# Antibody substitutions at the surface of CcgAII

A leucine in a loop of the bacterial protein CcgAII is the hub of this site, touched by both chains of the starting antibody Fv. All structures here are computer models, and every effect on binding is predicted by scoring them rather than measured.

Target sequence: MTTQTLEQTLEDFRRQCESFARKQQPRCGLIYELYQRRLSADIDGYLAGVPAEYREELIAVARREFDYLTQDEIAEEIRQDRENDYCSHGIERNCCPLGCGDLDDY

Starting Fv: VH: QVQLVQSGAEVKKPGASVKVSCKAFGYTSGLRGVHWVRQAPGQGLEWVGWIIMKVGLTNYAQKFQGRVTMTRDTSISTAYMELSRLRSDDTAVYYCARQGYKILNFDIWGQGTMVTVSS VL: DIQMTQSPSSVSASVGDRVTIACRASESLGIFLNWYQQRPGKAPQLLIYAISVRQSGVPSRFSGSGSGTDFTLTINSLQPEDFATYYCQQAQDDSLTFGGGTKLEIK

H: and L: mark the binder's heavy and light chains, each numbered sequentially rather than by an antibody scheme. Residues without a prefix belong to the target, whose loop leucine is L30.

## Trial 1: Y to H at position H:101

This CDR-H3 substitution is predicted to be advantageous and gives a new running best. The tyrosine rests against E33, whereas histidine hydrogen-bonds to it, so the smaller polar ring may be a better partner for the carboxylate. Contacts around L30 also rearrange, with H:N105 engaging it as H:W50 and H:L104 let go.

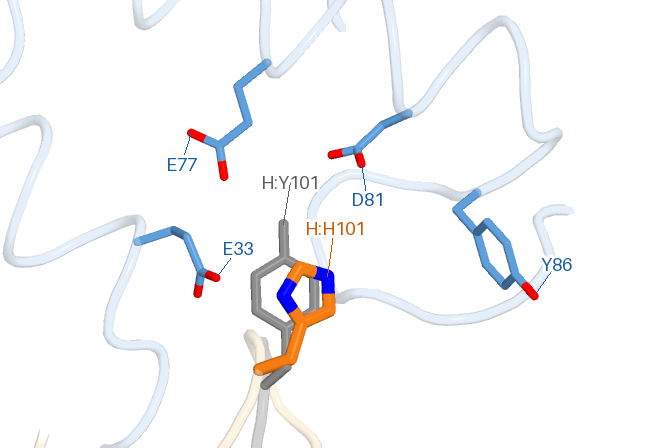
Y to H at position H:101 near E33, E77, D81 and Y86, with the old side chain gray, the new one orange and target residues blue. Dashes in these pictures mark polar contacts in a single prediction; the text counts only contacts that most of the models share.

## Trial 2: I to N at position L:31

By the score, this CDR-L1 variant is inferior to the running best and is dropped. The isoleucine lies against H89, P97 and L98, a largely nonpolar patch that may suit an amide poorly. The variant cannot be placed reliably, so its own contacts are unknown.

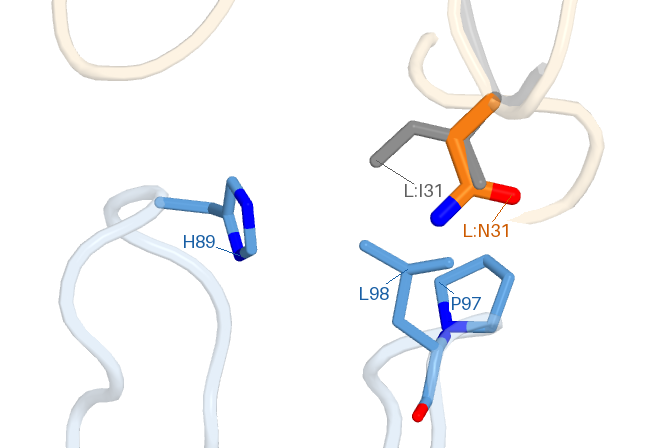
I to N at position L:31, laid onto the earlier pose beside H89, P97 and L98.

## Trial 3: I to N at position L:31, D to G at position L:93, D to N at position L:94

Together these are far superior by the score, and all three carry forward. In a shifted pose, L:N31 leaves the isoleucine's patch, meets target N94 and C95, and hydrogen-bonds to the N94 backbone. In CDR-L3, position L:93 has no stable contact before or after, and L:94 loses P26. H:W50 regains L30, and H:K54 regains its bond to the R64 backbone.

Since L:N31 alone is inferior, the reversal depends on one or both CDR-L3 substitutions. Less negative charge or a more flexible loop may let the Fv settle differently.

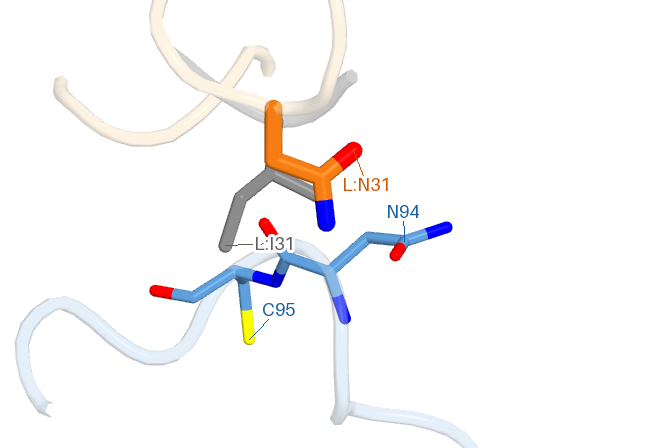
I to N at position L:31 beside target N94 and C95, with the old binder laid onto the new pose.

## Trial 4: R to L at position H:32, I to D at position H:103

The pair is predicted to be severely damaging and is not kept. In CDR-H1, leucine contacts Y32 as arginine does, while neither residue at H:103 touches the target consistently. Elsewhere, H:K54 loses E65 and its R64 backbone bond. That loss may matter, as may a more negative binder near acidic target residues, but neither substitution can be singled out.

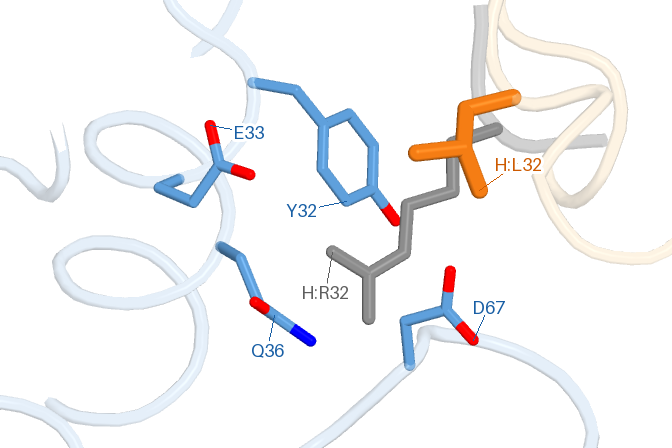
R to L at position H:32, with Y32, E33, Q36 and D67.

## Trial 5: V to I at position H:55

Isoleucine at this CDR-H2 position is far inferior by the score, so valine stays. Both side chains lean on F66, but the variant lacks the hydrogen bond from H:N59 to Q25. An extra carbon may nudge a closely fitted loop, although the contacts hardly explain so large an effect.

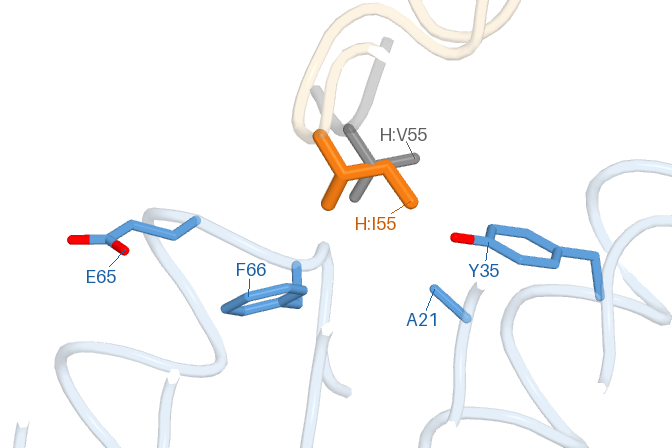
V to I at position H:55, with A21, Y35, E65 and F66.

## Trial 6: H to W at position H:35, K to N at position H:54, N to Y at position L:31

This set is predicted to be very damaging and is discarded. H:W35 reaches L30, and L:Y31 exchanges N94 and C95 for C96 and P97. H:N54 contacts F66, giving up the lysine's salt bridge with D67 and its bond to the R64 backbone. The added packing apparently fails to repay the lost polar interactions, though the individual costs are unresolved.

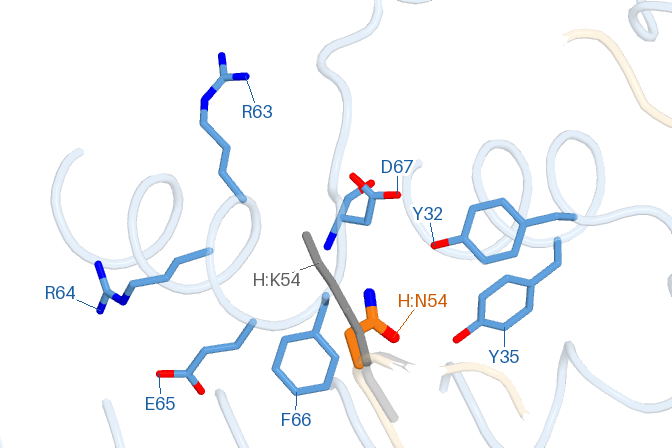
K to N at position H:54, with Y32, Y35 and R63 through D67.

## Trial 7: L to E at position H:57, G to N at position L:93

The score rates this pair far inferior, leaving the running best unchanged. H:L57 covers helical residues A21, R22 and Q25, while L:G93 has no lasting contact. The variant yields no dependable pose. Glutamate may be a poor match for the hydrocarbon parts of those target side chains, but losing glycine's flexibility could also contribute.

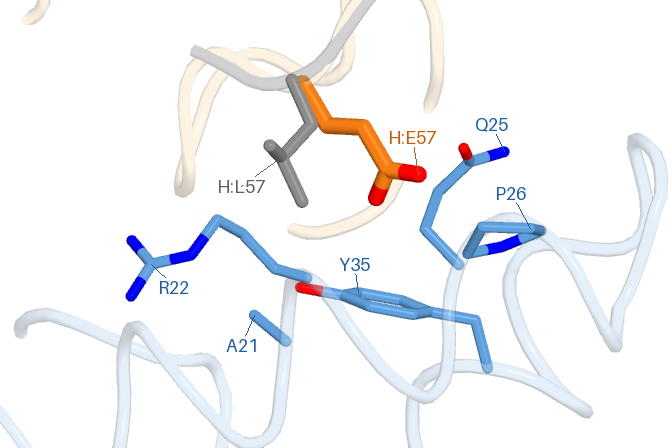
L to E at position H:57, laid onto the earlier pose beside A21, R22, Q25, P26 and Y35.

## Trial 8: K to I at position H:54

Replacing this lysine is predicted to be damaging, so it remains. Isoleucine lies along E65, F66 and D67 but can form neither the D67 salt bridge nor the side-chain hydrogen bond to the R64 backbone. H:R32 pairs with D67 instead, without rescuing the design. The position seems to need a charged donor as well as packing.

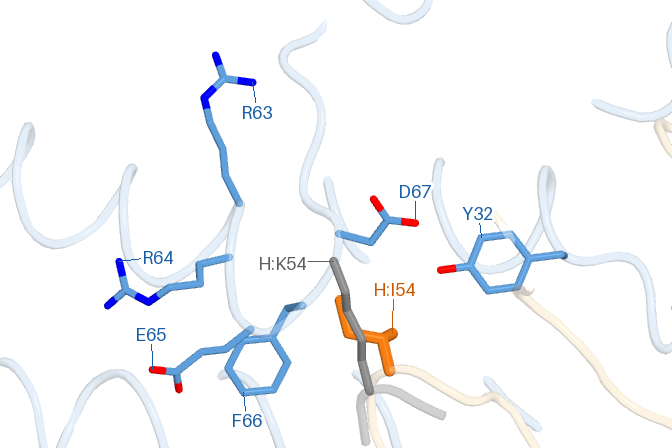
K to I at position H:54, with Y32 and R63 through D67.

## Trial 9: N to L at position L:31

Leucine is inferior by the score and is not adopted. It contacts P97 in place of N94 and C95, forfeiting the backbone hydrogen bond, and H:N59 loses its bond to Q25. A small polar residue seems preferable in this background, although it is unclear which lost contact, if any, is responsible.

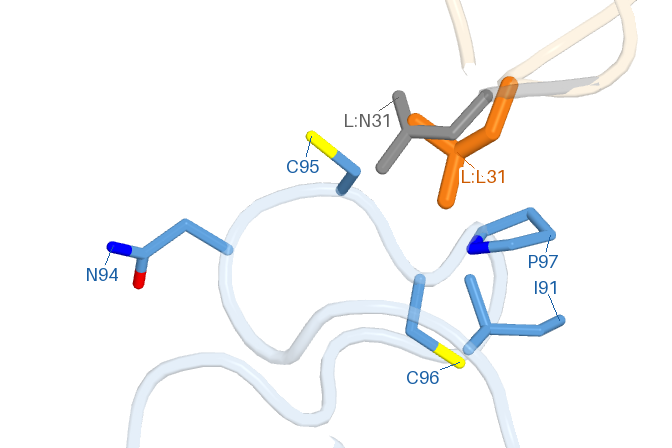
N to L at position L:31, with I91 and N94 through P97.

## Trial 10: R to H at position H:32, N to F at position H:59

The combination is predicted to be strongly damaging and is set aside. H:H32 keeps Y32 and adds a hydrogen bond to D67. In CDR-H2, H:F59 only grazes Q25, to which asparagine hydrogen-bonds. Losing that polar partner is a plausible cause, but the pair does not isolate it.

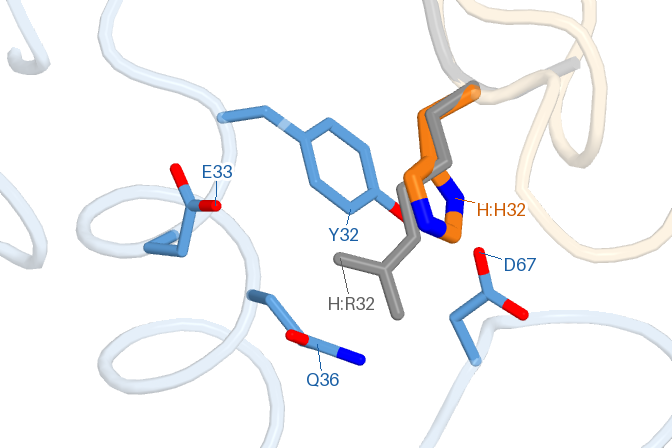
R to H at position H:32, with Y32, E33, Q36 and D67.

## Trial 11: V to I at position H:55, L to E at position H:57, I to T at position H:103

This variant is far inferior by the score, and the running best stands. Its placement is too uncertain to show what becomes of the H:55 contact with F66 or the H:57 contacts with A21, R22 and Q25. H:I103 has no stable contact to lose. H:I55 is very damaging alone in the predictions and could suffice to explain this result.

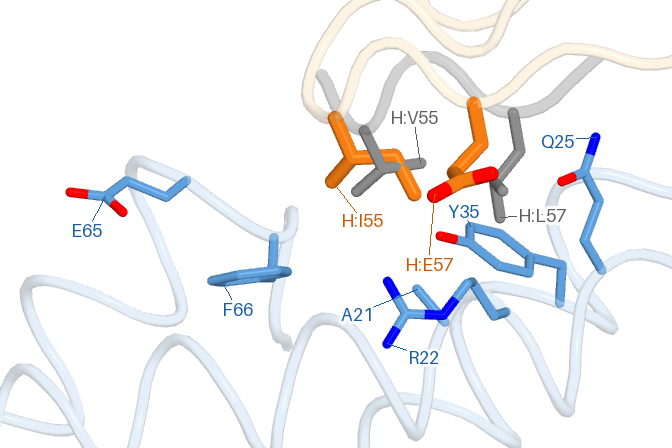
V to I at position H:55 and L to E at position H:57, with A21, R22, Q25, Y35, E65 and F66.

## Trial 12: I to W at position H:52

Tryptophan in this part of CDR-H2 is predicted to be severely damaging and is rejected. Isoleucine nestles against Q25 and Y35, whereas the variant finds no trustworthy binding arrangement. The large, rigid indole may simply exceed the available space.

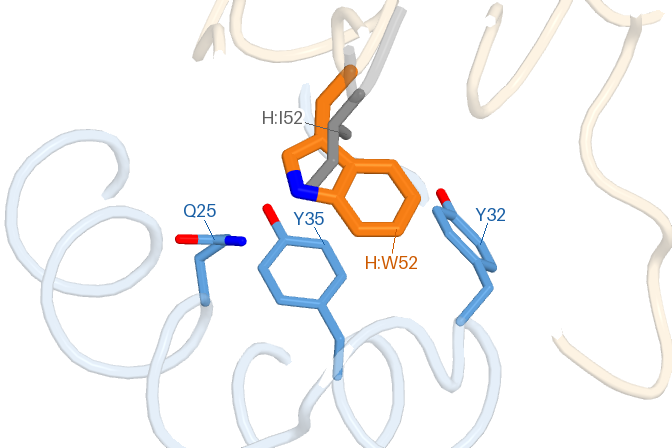
I to W at position H:52, with Q25, Y32 and Y35.

## Trial 13: F to H at position L:32

This CDR-L1 substitution is predicted to be tolerated, about level with the running best, which is retained. Phenylalanine sits against target I31, while histidine, in a shifted pose, only brushes I31, G90 and C96. H:W47 gains L30, and L:N31 loses its bond to the N94 backbone. These changes may offset each other, or the lost contacts may contribute little.

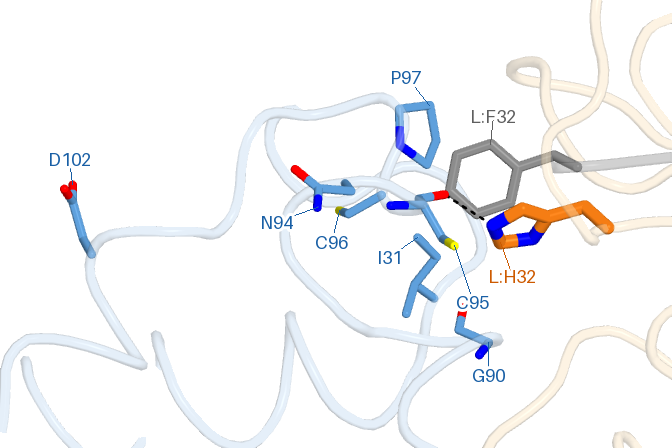
F to H at position L:32, with target I31, G90, N94 through P97 and D102.

## Trial 14: I to V at position H:52

By the score, valine is far inferior, and isoleucine stays. The shorter side chain keeps Y35 but no longer reaches Q25. Taken with the tryptophan result, this suggests a narrow size window in which isoleucine spans both residues without crowding them.

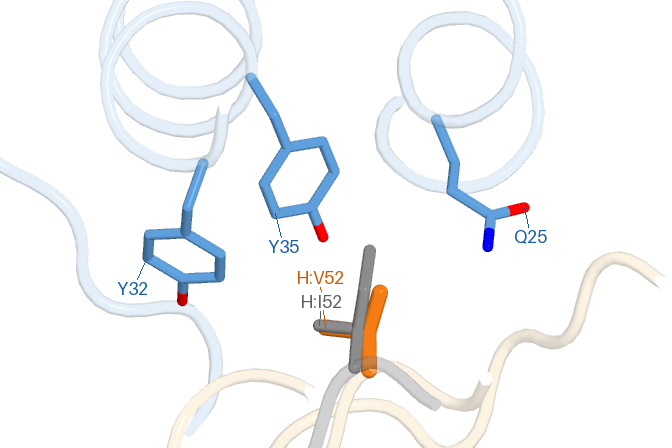
I to V at position H:52, with Q25, Y32 and Y35.

## Trial 15: I to N at position H:52, N to W at position L:31, Y to I at position L:49

The trio is predicted to be highly damaging, and none carries forward. H:N52 replaces packing with hydrogen bonds to Q25 and Y35, L:W31 moves from N94 and C95 to P97, and framework position L:49 loses a faint contact with Y86. The pose shifts, and H:K54 loses its bonds to R64 and D67. The new hydrogen bonds seem unable to offset this disruption, whichever substitution causes it.

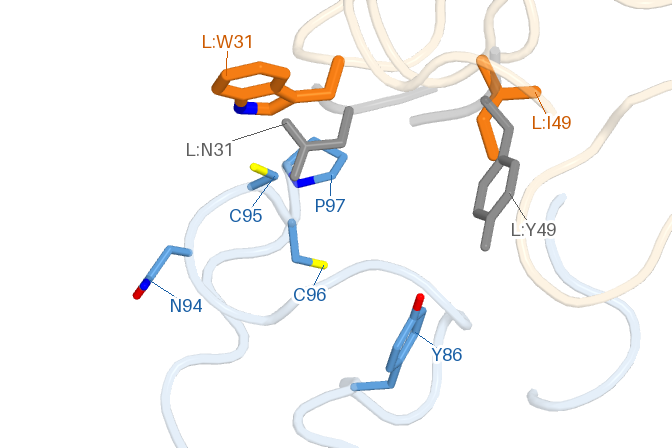
N to W at position L:31 and Y to I at position L:49, with Y86 and N94 through P97.

## Trial 16: R to G at position H:32, G to P at position L:93

Superior by the score, this pair enters the running best. H:G32 only skims Y32 and D67, and H:W50 now rests on Y32. Unlike the glycine before it, L:P93 engages the target, contacting I31 and forming a backbone-to-backbone hydrogen bond with L30. H:W47 and H:N59 also gain L30, while L:L96 releases it and L:N31 loses its N94 bond.

Proline may hold CDR-L3 in a shape that presents its carbonyl to the target loop, and removing arginine may free room around Y32. Their contributions cannot be separated.

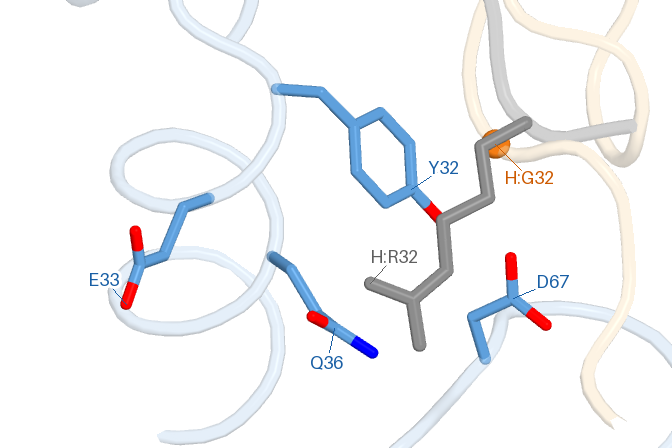
R to G at position H:32, with Y32, E33, Q36 and D67.

## Trial 17: G to I at position H:32, K to I at position H:54, H to P at position H:101

These substitutions are jointly predicted to be very damaging and are dropped. H:I32 restores packing against Y32, H:P101 keeps only histidine's marginal contact with E33, and H:I54 again lacks the bonds to R64 and D67. As the pose shifts, H:W47 loses L30, H:W50 loses Y32 and H:N59 loses its Q25 bond. Given trial 8, removing the lysine probably explains part of the decline.

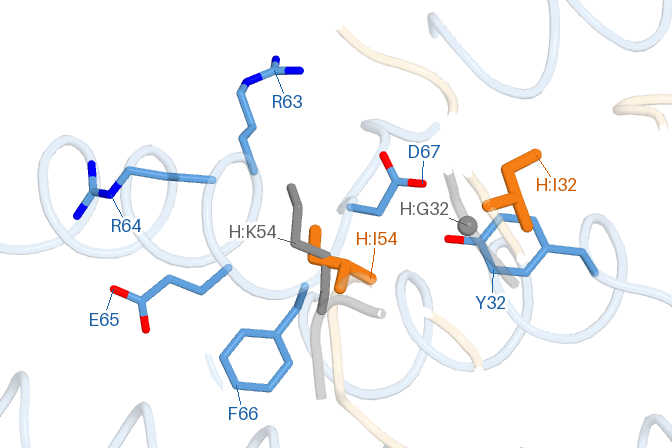
K to I at position H:54 and G to I at position H:32, with Y32 and R63 through D67.

## The resulting design

The overall best is the design from trial 16, far superior to the start by the score and with a confidently modelled interface. Its new residues are H:G32, H:H101, L:N31, L:P93 and L:N94.

Final Fv: VH: QVQLVQSGAEVKKPGASVKVSCKAFGYTSGLGGVHWVRQAPGQGLEWVGWIIMKVGLTNYAQKFQGRVTMTRDTSISTAYMELSRLRSDDTAVYYCARQGHKILNFDIWGQGTMVTVSS VL: DIQMTQSPSSVSASVGDRVTIACRASESLGNFLNWYQQRPGKAPQLLIYAISVRQSGVPSRFSGSGSGTDFTLTINSLQPEDFATYYCQQAQPNSLTFGGGTKLEIK

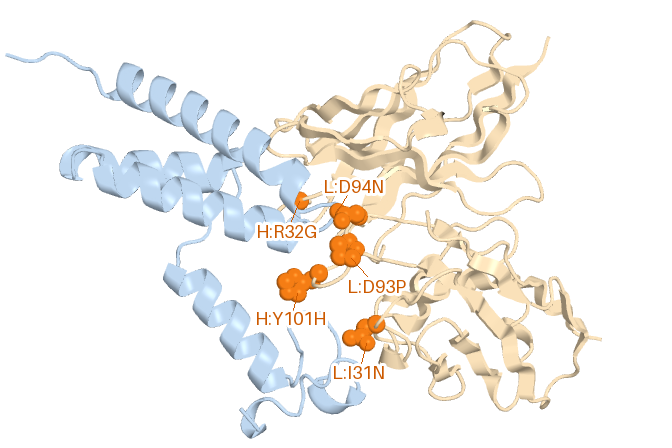
The whole final complex, with the target pale blue, the binder pale orange and side chains that differ from the start as orange spheres.

## What CcgAII wants from a binder

The predictions favor a closely fitted CDR-H2 against the target's helices. That means isoleucine at H:52 against Q25, Y32 and Y35, valine at H:55 against A21 and F66, and probably leucine at H:57 along A21, R22 and Q25. Polar anchors complete the fit: lysine at H:54 for D67 and the R64 backbone and, less directly supported, asparagine at H:59 for Q25.

Around L30, the favored model supplies hydrophobic cover from H:W47, H:W50 and H:L104, with H:Q99 and L:P93 bonding to its backbone. H:K102, never varied, pairs with D81. Histidine is favored over tyrosine at H:101, although its E33 bond does not persist, and asparagine at L:31 is favored only alongside the altered CDR-L3.

The predictions argue against resizing H:52, enlarging H:55 or removing the charge at H:54. Glutamate at H:57, phenylalanine at H:59 and aromatics at L:31 also look unfavorable, though they appear only in combinations.